# A nanobody against a Brevundimonas RelE/ParE family toxin

The nanobody covered a helical face of its target, together with the neighboring N-terminal tail and strand. That target was a RelE/ParE family toxin of a type II toxin-antitoxin system from an unclassified Brevundimonas. All structures and effects on binding were computed from a predicted interface, and none was measured.

Target sequence: MPLRLVVAPLAQSQIDVILRTSTVDFGEAAGARYRMLLASAFRLLAEHPTHAVSRSLSLDHETVRLFHLRHARHLMTPRDRVASPRHVIAYRHDDLRIEIAQVLHDRMDIPARLR

Starting nanobody: QVQLQESGGGLVQAGGSLRLSCAASGRTDGINAMGWFRQAPGKEREFVAAIGWIIGRTNYADSVKGRFTISRDNAKNTVYLQMNSLKPEDTAVYYCAAERLTVNFREEYYWGQGTQVTVSS

In silico complex, binder last:
């Protein structure tokens, strides 16, 4: 059973900015492909939250998992594939749910953003 | 909209086998799981089996483990339930279910109309 998906309000606002920027800079088709990439990654992580390419990050009081969107490219058809995705999904999960906590550019200080 | 069409139900003697099928049609992009639930008269609907659409991980209720096998054909948007060693306790209406995760990150759930399975002693 895939875990129940929860997208935190902060993560949703970050996604909205990412998609708007992609659309403004590269056109509506690019924005749509990036949205499909995110959805594909969320489906994968909901089915397998401890996927081998994801990494654990220990913070003060909890562990967060990190998944770079580059590892979801293969789930898309070549026509729809995003060439060079630059974002990392920060998430946590239990036996029932997966929560998307943030979606951050891979050049950010990710541990600092997760505090 | 996703439409689910079950088939394969019927009457079978205890110890026998049946194979259920469920085909999804309509907005099938974004299906991320399909599975089966069942409801006996006077009882609540209960989970039977599910299969994920990305990796194909399977889950089974304890009461059917070892006797039932779920499988899929992604190209046909179809899920199958092979039911072996059937018992009178397996008598129920079997419902196909699908979960779709949209590109707006919303979970949608769809149900078939159900197919009767009756296991006689």
């Amino acid at each position: 059973m895939p875990l129940r998906l929860v997208v935190a309000p902060l993560a949703q606002s970050q996604i909205d900015v990412i998609l708007r920027t992609s659309t403004v800079d590269f056109g509506e088709a690019a924005g749509a492909r990036y949205r499909m990439l995110l959805a594909s990654a969320f489906r994968l992580l909901a089915e397998h939250p401890t996927h081998a390419v994801s990494r654990s990050l220990s913070l003060d009081h909890e562990t967060v998992r990190l998944f770079h969107l580059r590892h979801a490219r293969h789930l898309m058809t070549p026509r729809d594939r995003v060439a060079s995705p630059r974002h990392v999904i920060a998430y946590r999960h239990d036996d029932l749910r997966i929560e998307i906590a943030q979606v951050l550019h891979d050049r950010m200080d990710i541990p600092a953003r997760l505090r | 909209q996703v439409q689910l069409q079950e088939s394969g139900g019927g009457l079978v003697q205890a110890g026998g086998s049946l194979r259920l099928s469920c085909a999804a049609s309509g907005r099938t992009d974004g299906i991320n799981a399909m599975g089966w639930f069942r409801q006996a008269p006077g009882k609540e609907r209960e989970f039977v089996a599910a299969i994920g659409w990305i990796i194909g991980r399977t889950n089974y209720a304890d009461s059917v483990k070892g006797r039932f096998t779920i499988s899929r054909d992604n190209a046909k948007n179809t899920v199958y339930l092979q039911m072996n060693s059937l018992k009178p306790e397996d008598t129920a209406v079997y419902y196909c279910a699908a979960e779709r995760l949209t590109v707006n990150f919303r979970e949608e759930y769809y149900w078939g109309q159900g197919t009767q399975v009756t296991v006689s002693s």

Numbering ran sequentially along each chain, without an antibody scheme. Mutations were always in the binder, and each variant was built on and compared with the best design so far.

## Beside the target's N-terminus

The CDR2 pair p.Ala50Thr and p.Arg57Trp ranked far worse than the starting design. Ala50 had rested against target Met1, and Arg57 had hydrogen-bonded with target Glu47. The variant could not be placed reliably, so neither larger side chain could be singled out as the cause.

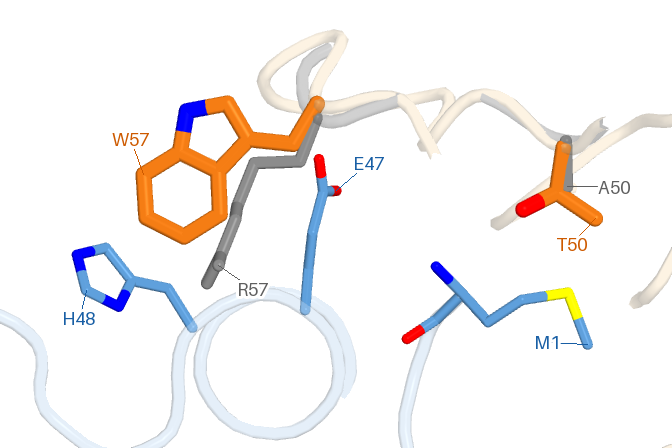
Mutations p.Ala50Thr and p.Arg57Trp are laid onto the earlier pose, with old side chains gray, new ones orange, and target Met1, Glu47 and His48 blue. Dashes in these pictures mark polar contacts in a single prediction; the text goes by what most predictions agree on, which may be fewer bonds.

In CDR3, p.Glu107Asp was computed to be unfavorable. Glu107 had lain against target Arg4 and hydrogen-bonded to the backbone of target Leu5, whereas aspartate only grazed them. Binder Leu101 also lost its backbone hydrogen bond to target Arg43. With the charge unchanged, the shorter reach was the likely problem.

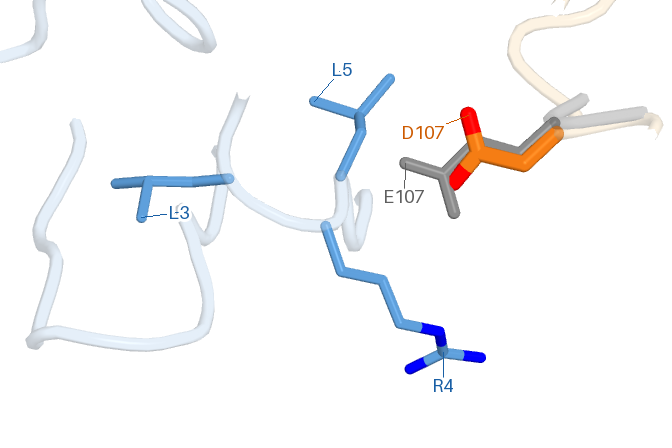
Mutation p.Glu107Asp is shown beside target Leu3, Arg4 and Leu5.

Combining p.Gly30Leu in CDR1 with p.Ala50Pro in CDR2 was predicted to be neutral. Glycine had scarcely reached target Arg43, while leucine covered target Met36, Ala39 and Arg43. Proline kept the contact with target Met1, but binder Phe47 and Asn59 lost theirs. Gains and losses may have canceled, and the starting design was retained.

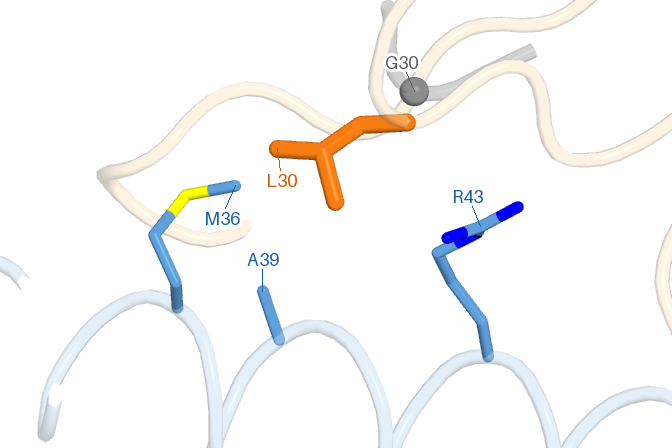
Mutation p.Gly30Leu is shown with target Met36, Ala39 and Arg43.

## Along the helical face

The CDR3 mutation p.Thr102Leu was expected to reduce affinity. Threonine had brushed target Ala39 and Arg43, and leucine found no lasting partner. Binder Ile54 gained contact with target Leu75, but binder Asn104 lost its hydrogen bond to target Arg35, suggesting a disturbed loop.

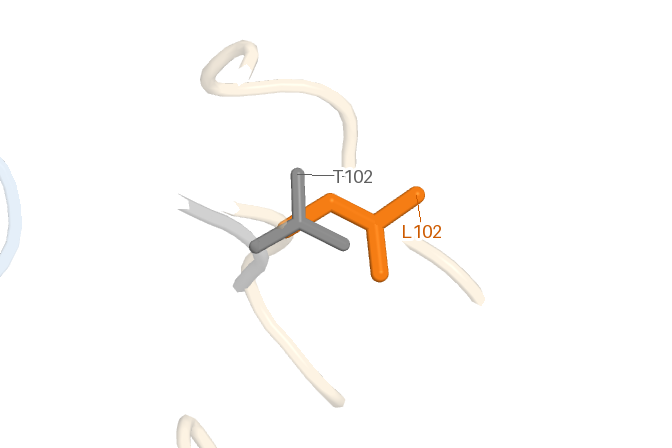
Mutation p.Thr102Leu is shown with no target residue near enough to draw.

Together, p.Gly52Arg in CDR2 and p.Phe105Arg in CDR3 were predicted to be strongly deleterious. No dependable binding geometry emerged. Phe105 had occupied a nonpolar patch formed by target Ile15, Leu38, Ala39 and Phe42, where burying a charge would probably be costly. Gly52, just within reach of target Glu47, may also have lacked room for arginine.

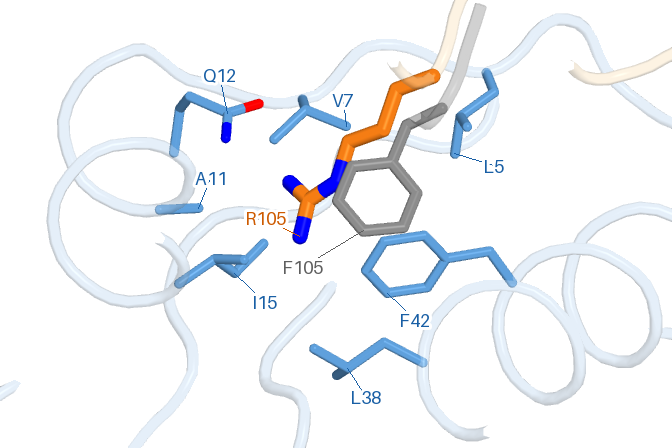
Mutation p.Phe105Arg is laid onto the earlier pose among target residues including Ile15, Leu38 and Phe42.

A variant carrying p.Ile54Thr in CDR2 and p.Leu101Thr in CDR3 ranked far worse and gave no trustworthy pose. Ile54 had packed against target Arg43 and Leu44, and Leu101 against target Leu5, Phe42 and Arg43. Smaller, polar threonines presumably covered these surfaces poorly, although their separate effects were unknown.

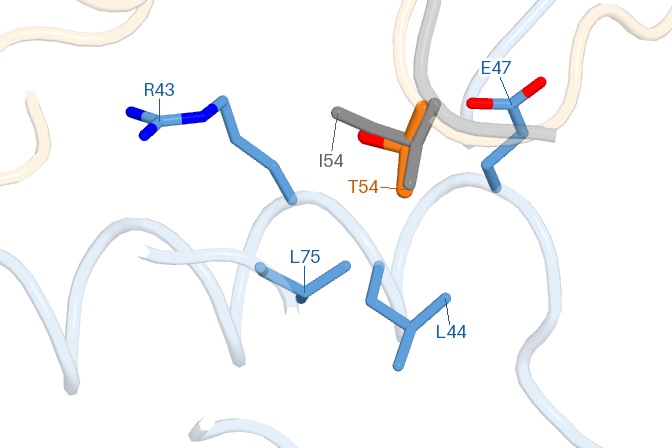
Mutation p.Ile54Thr is shown with target Arg43, Leu44, Glu47 and Leu75.

In CDR1, p.Gly30Met left the ranking essentially unchanged and was not kept. Methionine reached target Met36 and Ala39, which glycine had not, and binder Ile31 and Asn32 gained hydrogen bonds to target Arg43. However, CDR3 lost hydrogen bonds to target Arg43 and Arg35 and Leu101's contact with target Phe42, apparently trading one loop's contacts for another's.

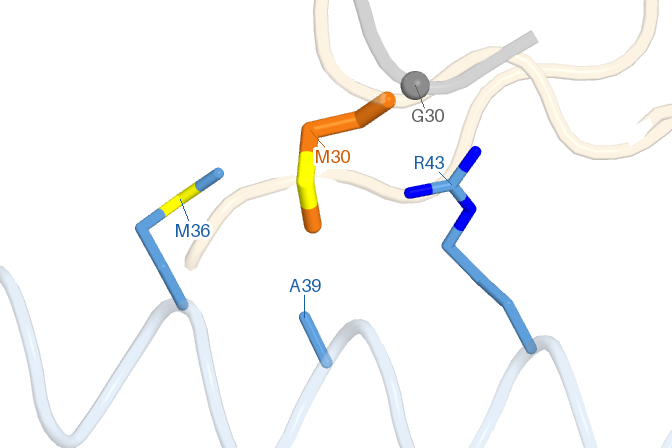
Mutation p.Gly30Met is shown near target Met36, Ala39 and Arg43.

## Between the tail and the helices

The CDR2 mutation p.Asn59Trp was expected to enhance affinity and gave the best design so far. Asparagine's hydrogen bond to the backbone of target Met1 gave way to packing against target Met1 and Pro2, nonpolar residues that plausibly suited the broad indole ring. Elsewhere, binder Tyr109 gained a hydrogen bond to target Arg4, while binder Leu101 lost its contact with target Phe42 and its backbone bond to target Arg43.

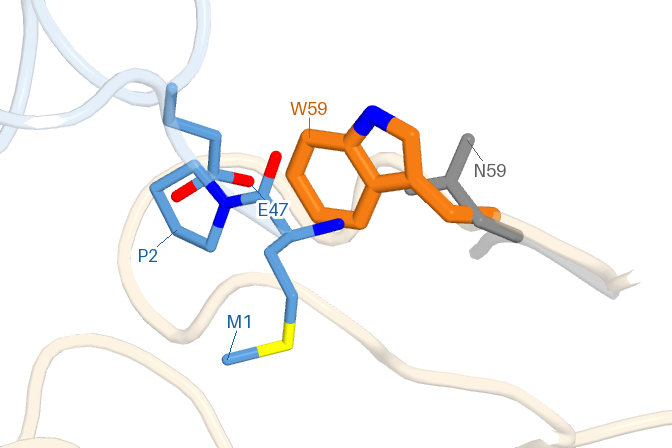
Mutation p.Asn59Trp is shown with target Met1, Pro2 and Glu47.

Added to that design, the CDR1 pair p.Gly30Glu and p.Asn32Lys ranked better and was carried forward. Glu30 formed a salt bridge with target Arg43, which glycine had hardly touched. Lys32 stayed against that arginine and exchanged asparagine's contact with target Pro2 for a hydrogen bond to the backbone of target Leu3. Either new interaction might have outweighed the lost contacts of binder Ala50 and Tyr109.

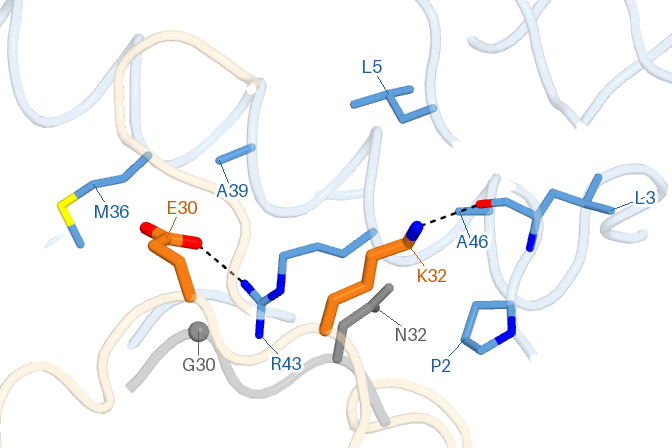
Mutations p.Gly30Glu and p.Asn32Lys are shown with target residues including Pro2, Leu3 and Arg43.

Pairing p.Glu30Gln in CDR1 with p.Phe105Trp in CDR3 was predicted to be neutral, and neither was adopted. Glutamine gave up the salt bridge to target Arg43. Tryptophan retained phenylalanine's partners, reached target Val7 and hydrogen-bonded to target Gln12. The larger ring may have compensated for the lost charge, but it was never tested alone.

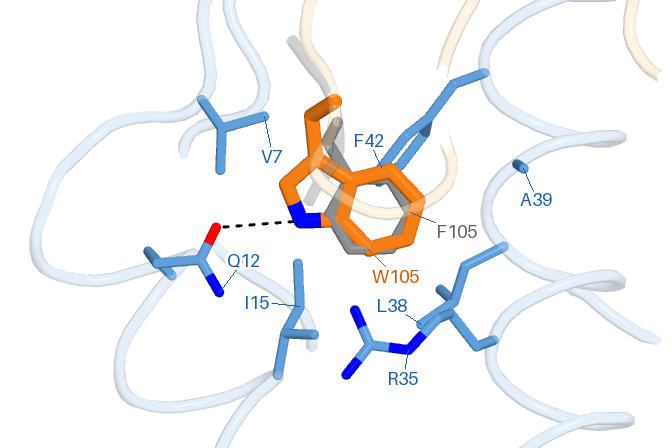
Mutation p.Phe105Trp is shown with target residues including Val7, Gln12, Ile15 and Phe42.

## Around target Arg43 and Glu47

In CDR2, p.Gly52Pro was computed to be highly unfavorable, leaving the binder without a reliable placement. Glycine had made only marginal contact with target Glu47. Since the earlier variant containing Arg52 fared similarly, the loop probably needed glycine's small size or backbone freedom.

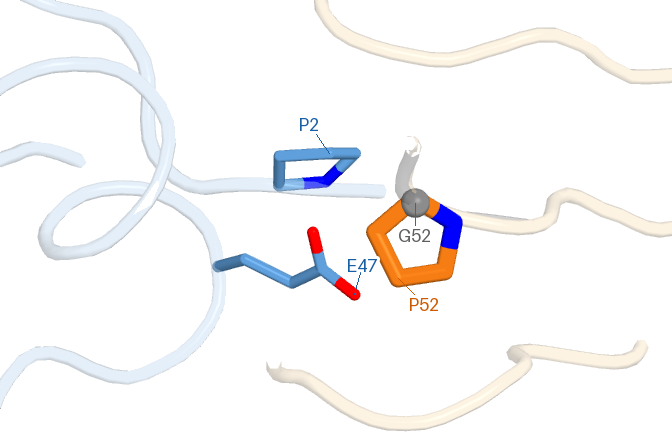
Mutation p.Gly52Pro is laid onto the earlier pose beside target Pro2 and Glu47.

The nearby p.Ile55Leu ranked about level with the best design so far and was set aside. Leucine lost isoleucine's contact with target Leu44 but still met target Glu47 and His48, keeping the backbone hydrogen bond to the glutamate. The lost contact therefore seemed dispensable.

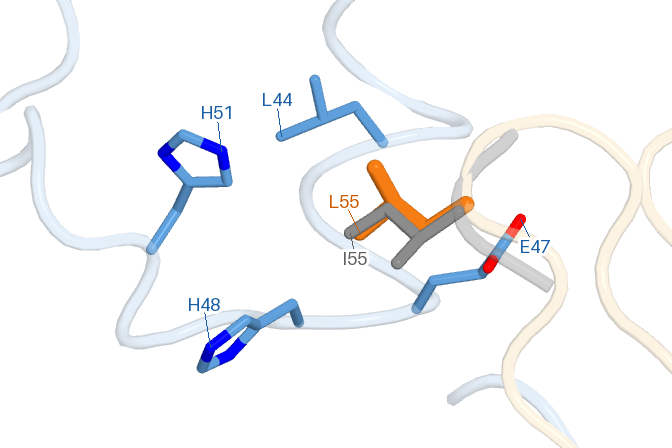
Mutation p.Ile55Leu is shown with target Leu44, Glu47, His48 and His51.

In CDR1, p.Lys32Trp was predicted to be deleterious. Tryptophan lay against target Pro2, Arg43 and Ala46 and hydrogen-bonded to the arginine's backbone. Lysine's bond to target Leu3 disappeared, as did the packing of binder Glu107 against target Leu5. Holding the N-terminal segment may have mattered more than adding bulk.

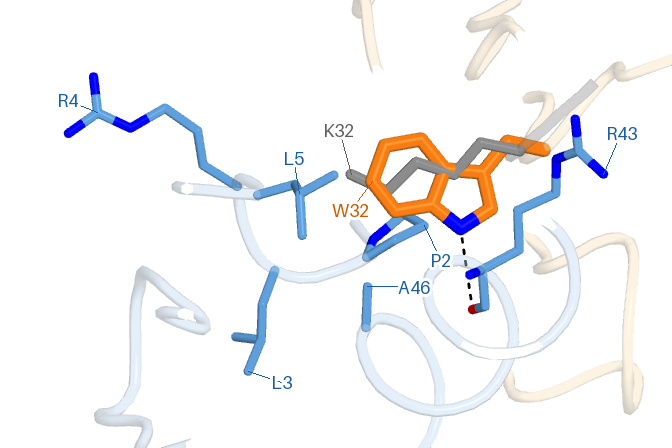
Mutation p.Lys32Trp is shown with target residues including Pro2, Leu3, Arg43 and Ala46.

With p.Gly56Asp in CDR2 and p.Leu101Val in CDR3, the design ranked far worse. Asp56 lost glycine's backbone hydrogen bond to target Glu47 and brought a like charge near it. Val101 kept target Arg43 but no longer reached target Leu5 or Ala39. Repulsion, reduced packing or both could have been responsible.

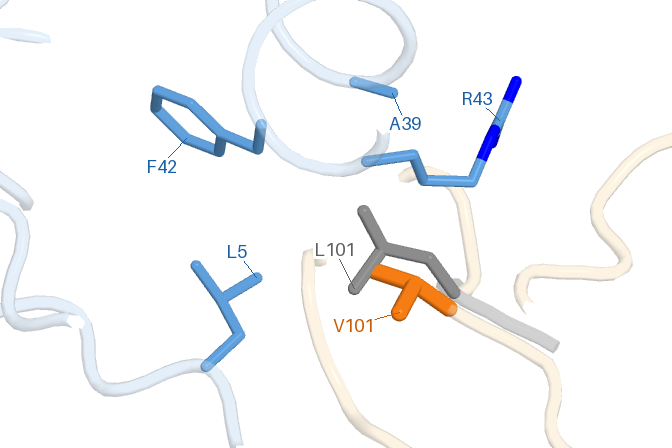
Mutation p.Leu101Val is shown with target Leu5, Ala39, Phe42 and Arg43.

The CDR2 mutation p.Ile54Phe was expected to reduce affinity sharply. Phenylalanine preserved contact with target Arg43 and Leu44 and the backbone bond to target Glu47, losing only target Leu75. That modest change did not explain so large a drop, though the flat ring may have fitted less well than branched isoleucine.

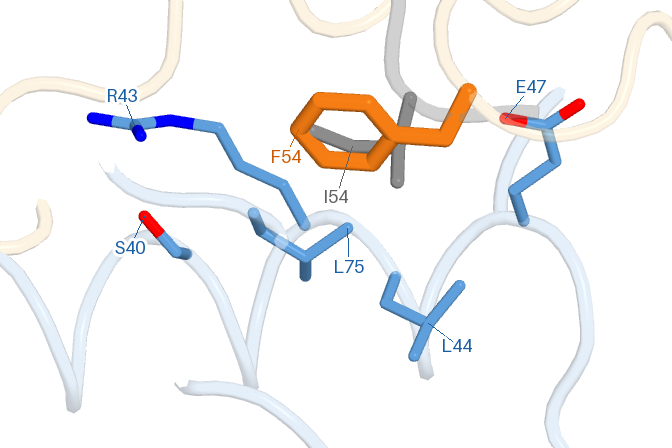
Mutation p.Ile54Phe is shown with target Ser40, Arg43, Leu44, Glu47 and Leu75.

Further along CDR2, p.Arg57Lys was computed to make little difference, and arginine stayed. Lysine kept the bond from its own backbone to target Glu47 but lacked arginine's packing and its bond to that residue's backbone. Those extra contacts apparently contributed little.

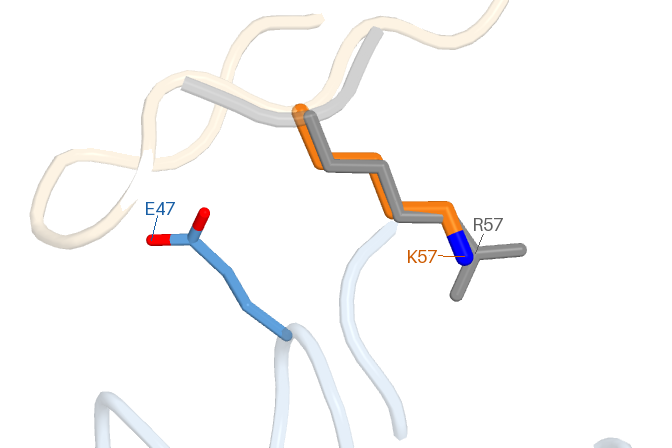
Mutation p.Arg57Lys is shown beside target Glu47.

The CDR1 pair p.Glu30Asn and p.Ile31Asp ranked worse. Asn30 only skimmed target Arg43, while Asp31 maintained isoleucine's backbone hydrogen bond to it. Loss of the Glu30 salt bridge was a plausible cause, here without the added ring contacts of the Gln30 variant, but Asp31 could also have contributed.

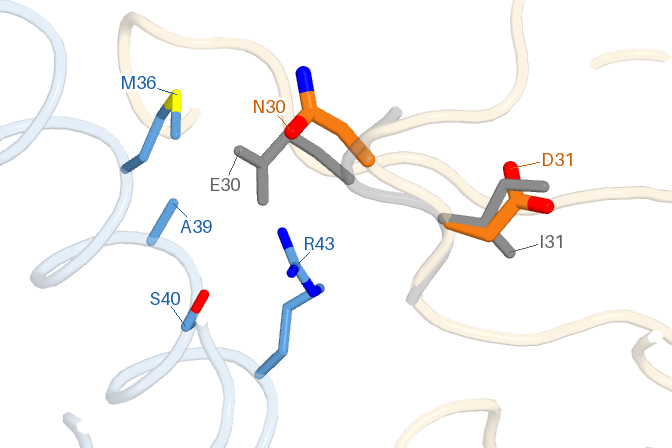
Mutations p.Glu30Asn and p.Ile31Asp are shown with target Met36, Ala39, Ser40 and Arg43.

In CDR2, p.Ile55Val was predicted to be beneficial and joined the best design so far. Valine kept the packing and backbone bond to target Glu47 while dropping contact with target Leu44 and His48. The contacts alone did not explain the gain. Being smaller than isoleucine or leucine, valine perhaps let the loop settle more easily.

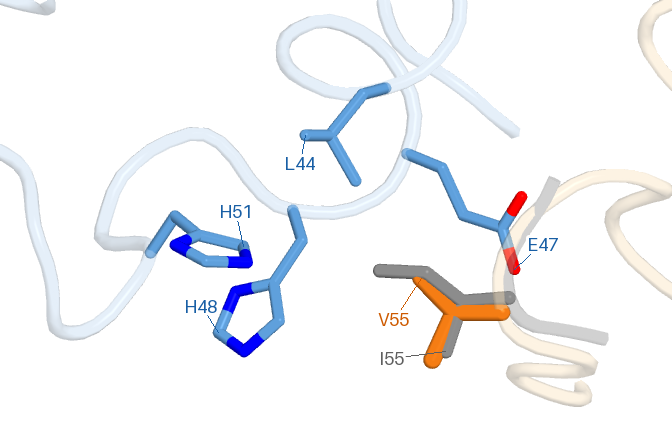
Mutation p.Ile55Val is shown with target Leu44, Glu47, His48 and His51.

## The nonpolar patch under CDR3

The combination of p.Val103Ile and p.Phe105Tyr was computed to be unfavorable. Ile103 still lay against target Arg35 and Met36 but lost valine's backbone hydrogen bond to the arginine. Tyr105 kept phenylalanine's partners. The missing bond or a hydroxyl in nonpolar surroundings might have accounted for the decline.

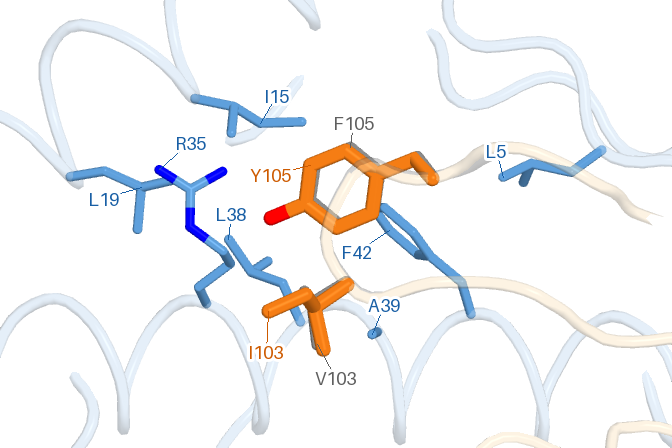
Mutations p.Val103Ile and p.Phe105Tyr are shown with target residues including Ile15, Arg35, Leu38 and Phe42.

## The whole interface

The best design overall carried p.Gly30Glu, p.Asn32Lys, p.Ile55Val and p.Asn59Trp. It ranked far better than the start, and its interface was predicted with confidence.

Final nanobody: QVQLQESGGGLVQAGGSLRLSCAASGRTDEIKAMGWFRQAPGKEREFVAAIGWIVGRTWYADSVKGRFTISRDNAKNTVYLQMNSLKPEDTAVYYCAAERLTVNFREEYYWGQGTQVTVSS

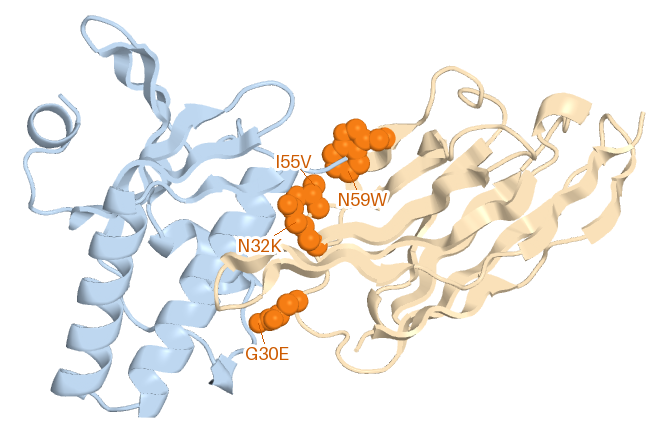
The final complex is shown with the target pale blue, the binder pale orange, and side chains that differ from the start as orange spheres.

The predictions favored a binder with nonpolar side chains along the helices: Phe105 in the patch around target Phe42, Leu101 spanning target Leu5 and Arg43, and Ile54 against target Leu44 and Leu75. At the target's N-terminus, they favored a broad aromatic ring at binder position 59 and the reach of glutamate at 107. In CDR1, Glu30 and Lys32 were favored as a pair, engaging target Arg43 and the backbone of target Leu3. CDR2 held target Glu47 largely through backbone hydrogen bonds, and ranked best with glycines at 52 and 56 and a compact valine at 55.

The predictions argued against proline at binder position 52, phenylalanine at 54, tryptophan at 32, leucine at 102 and aspartate at 107. Less directly, paired mutations cautioned against charge or added polarity at 54, 56 and 105, and against shortening Leu101. Extra contacts alone were no guarantee of better predicted binding, particularly when they came at the expense of another loop.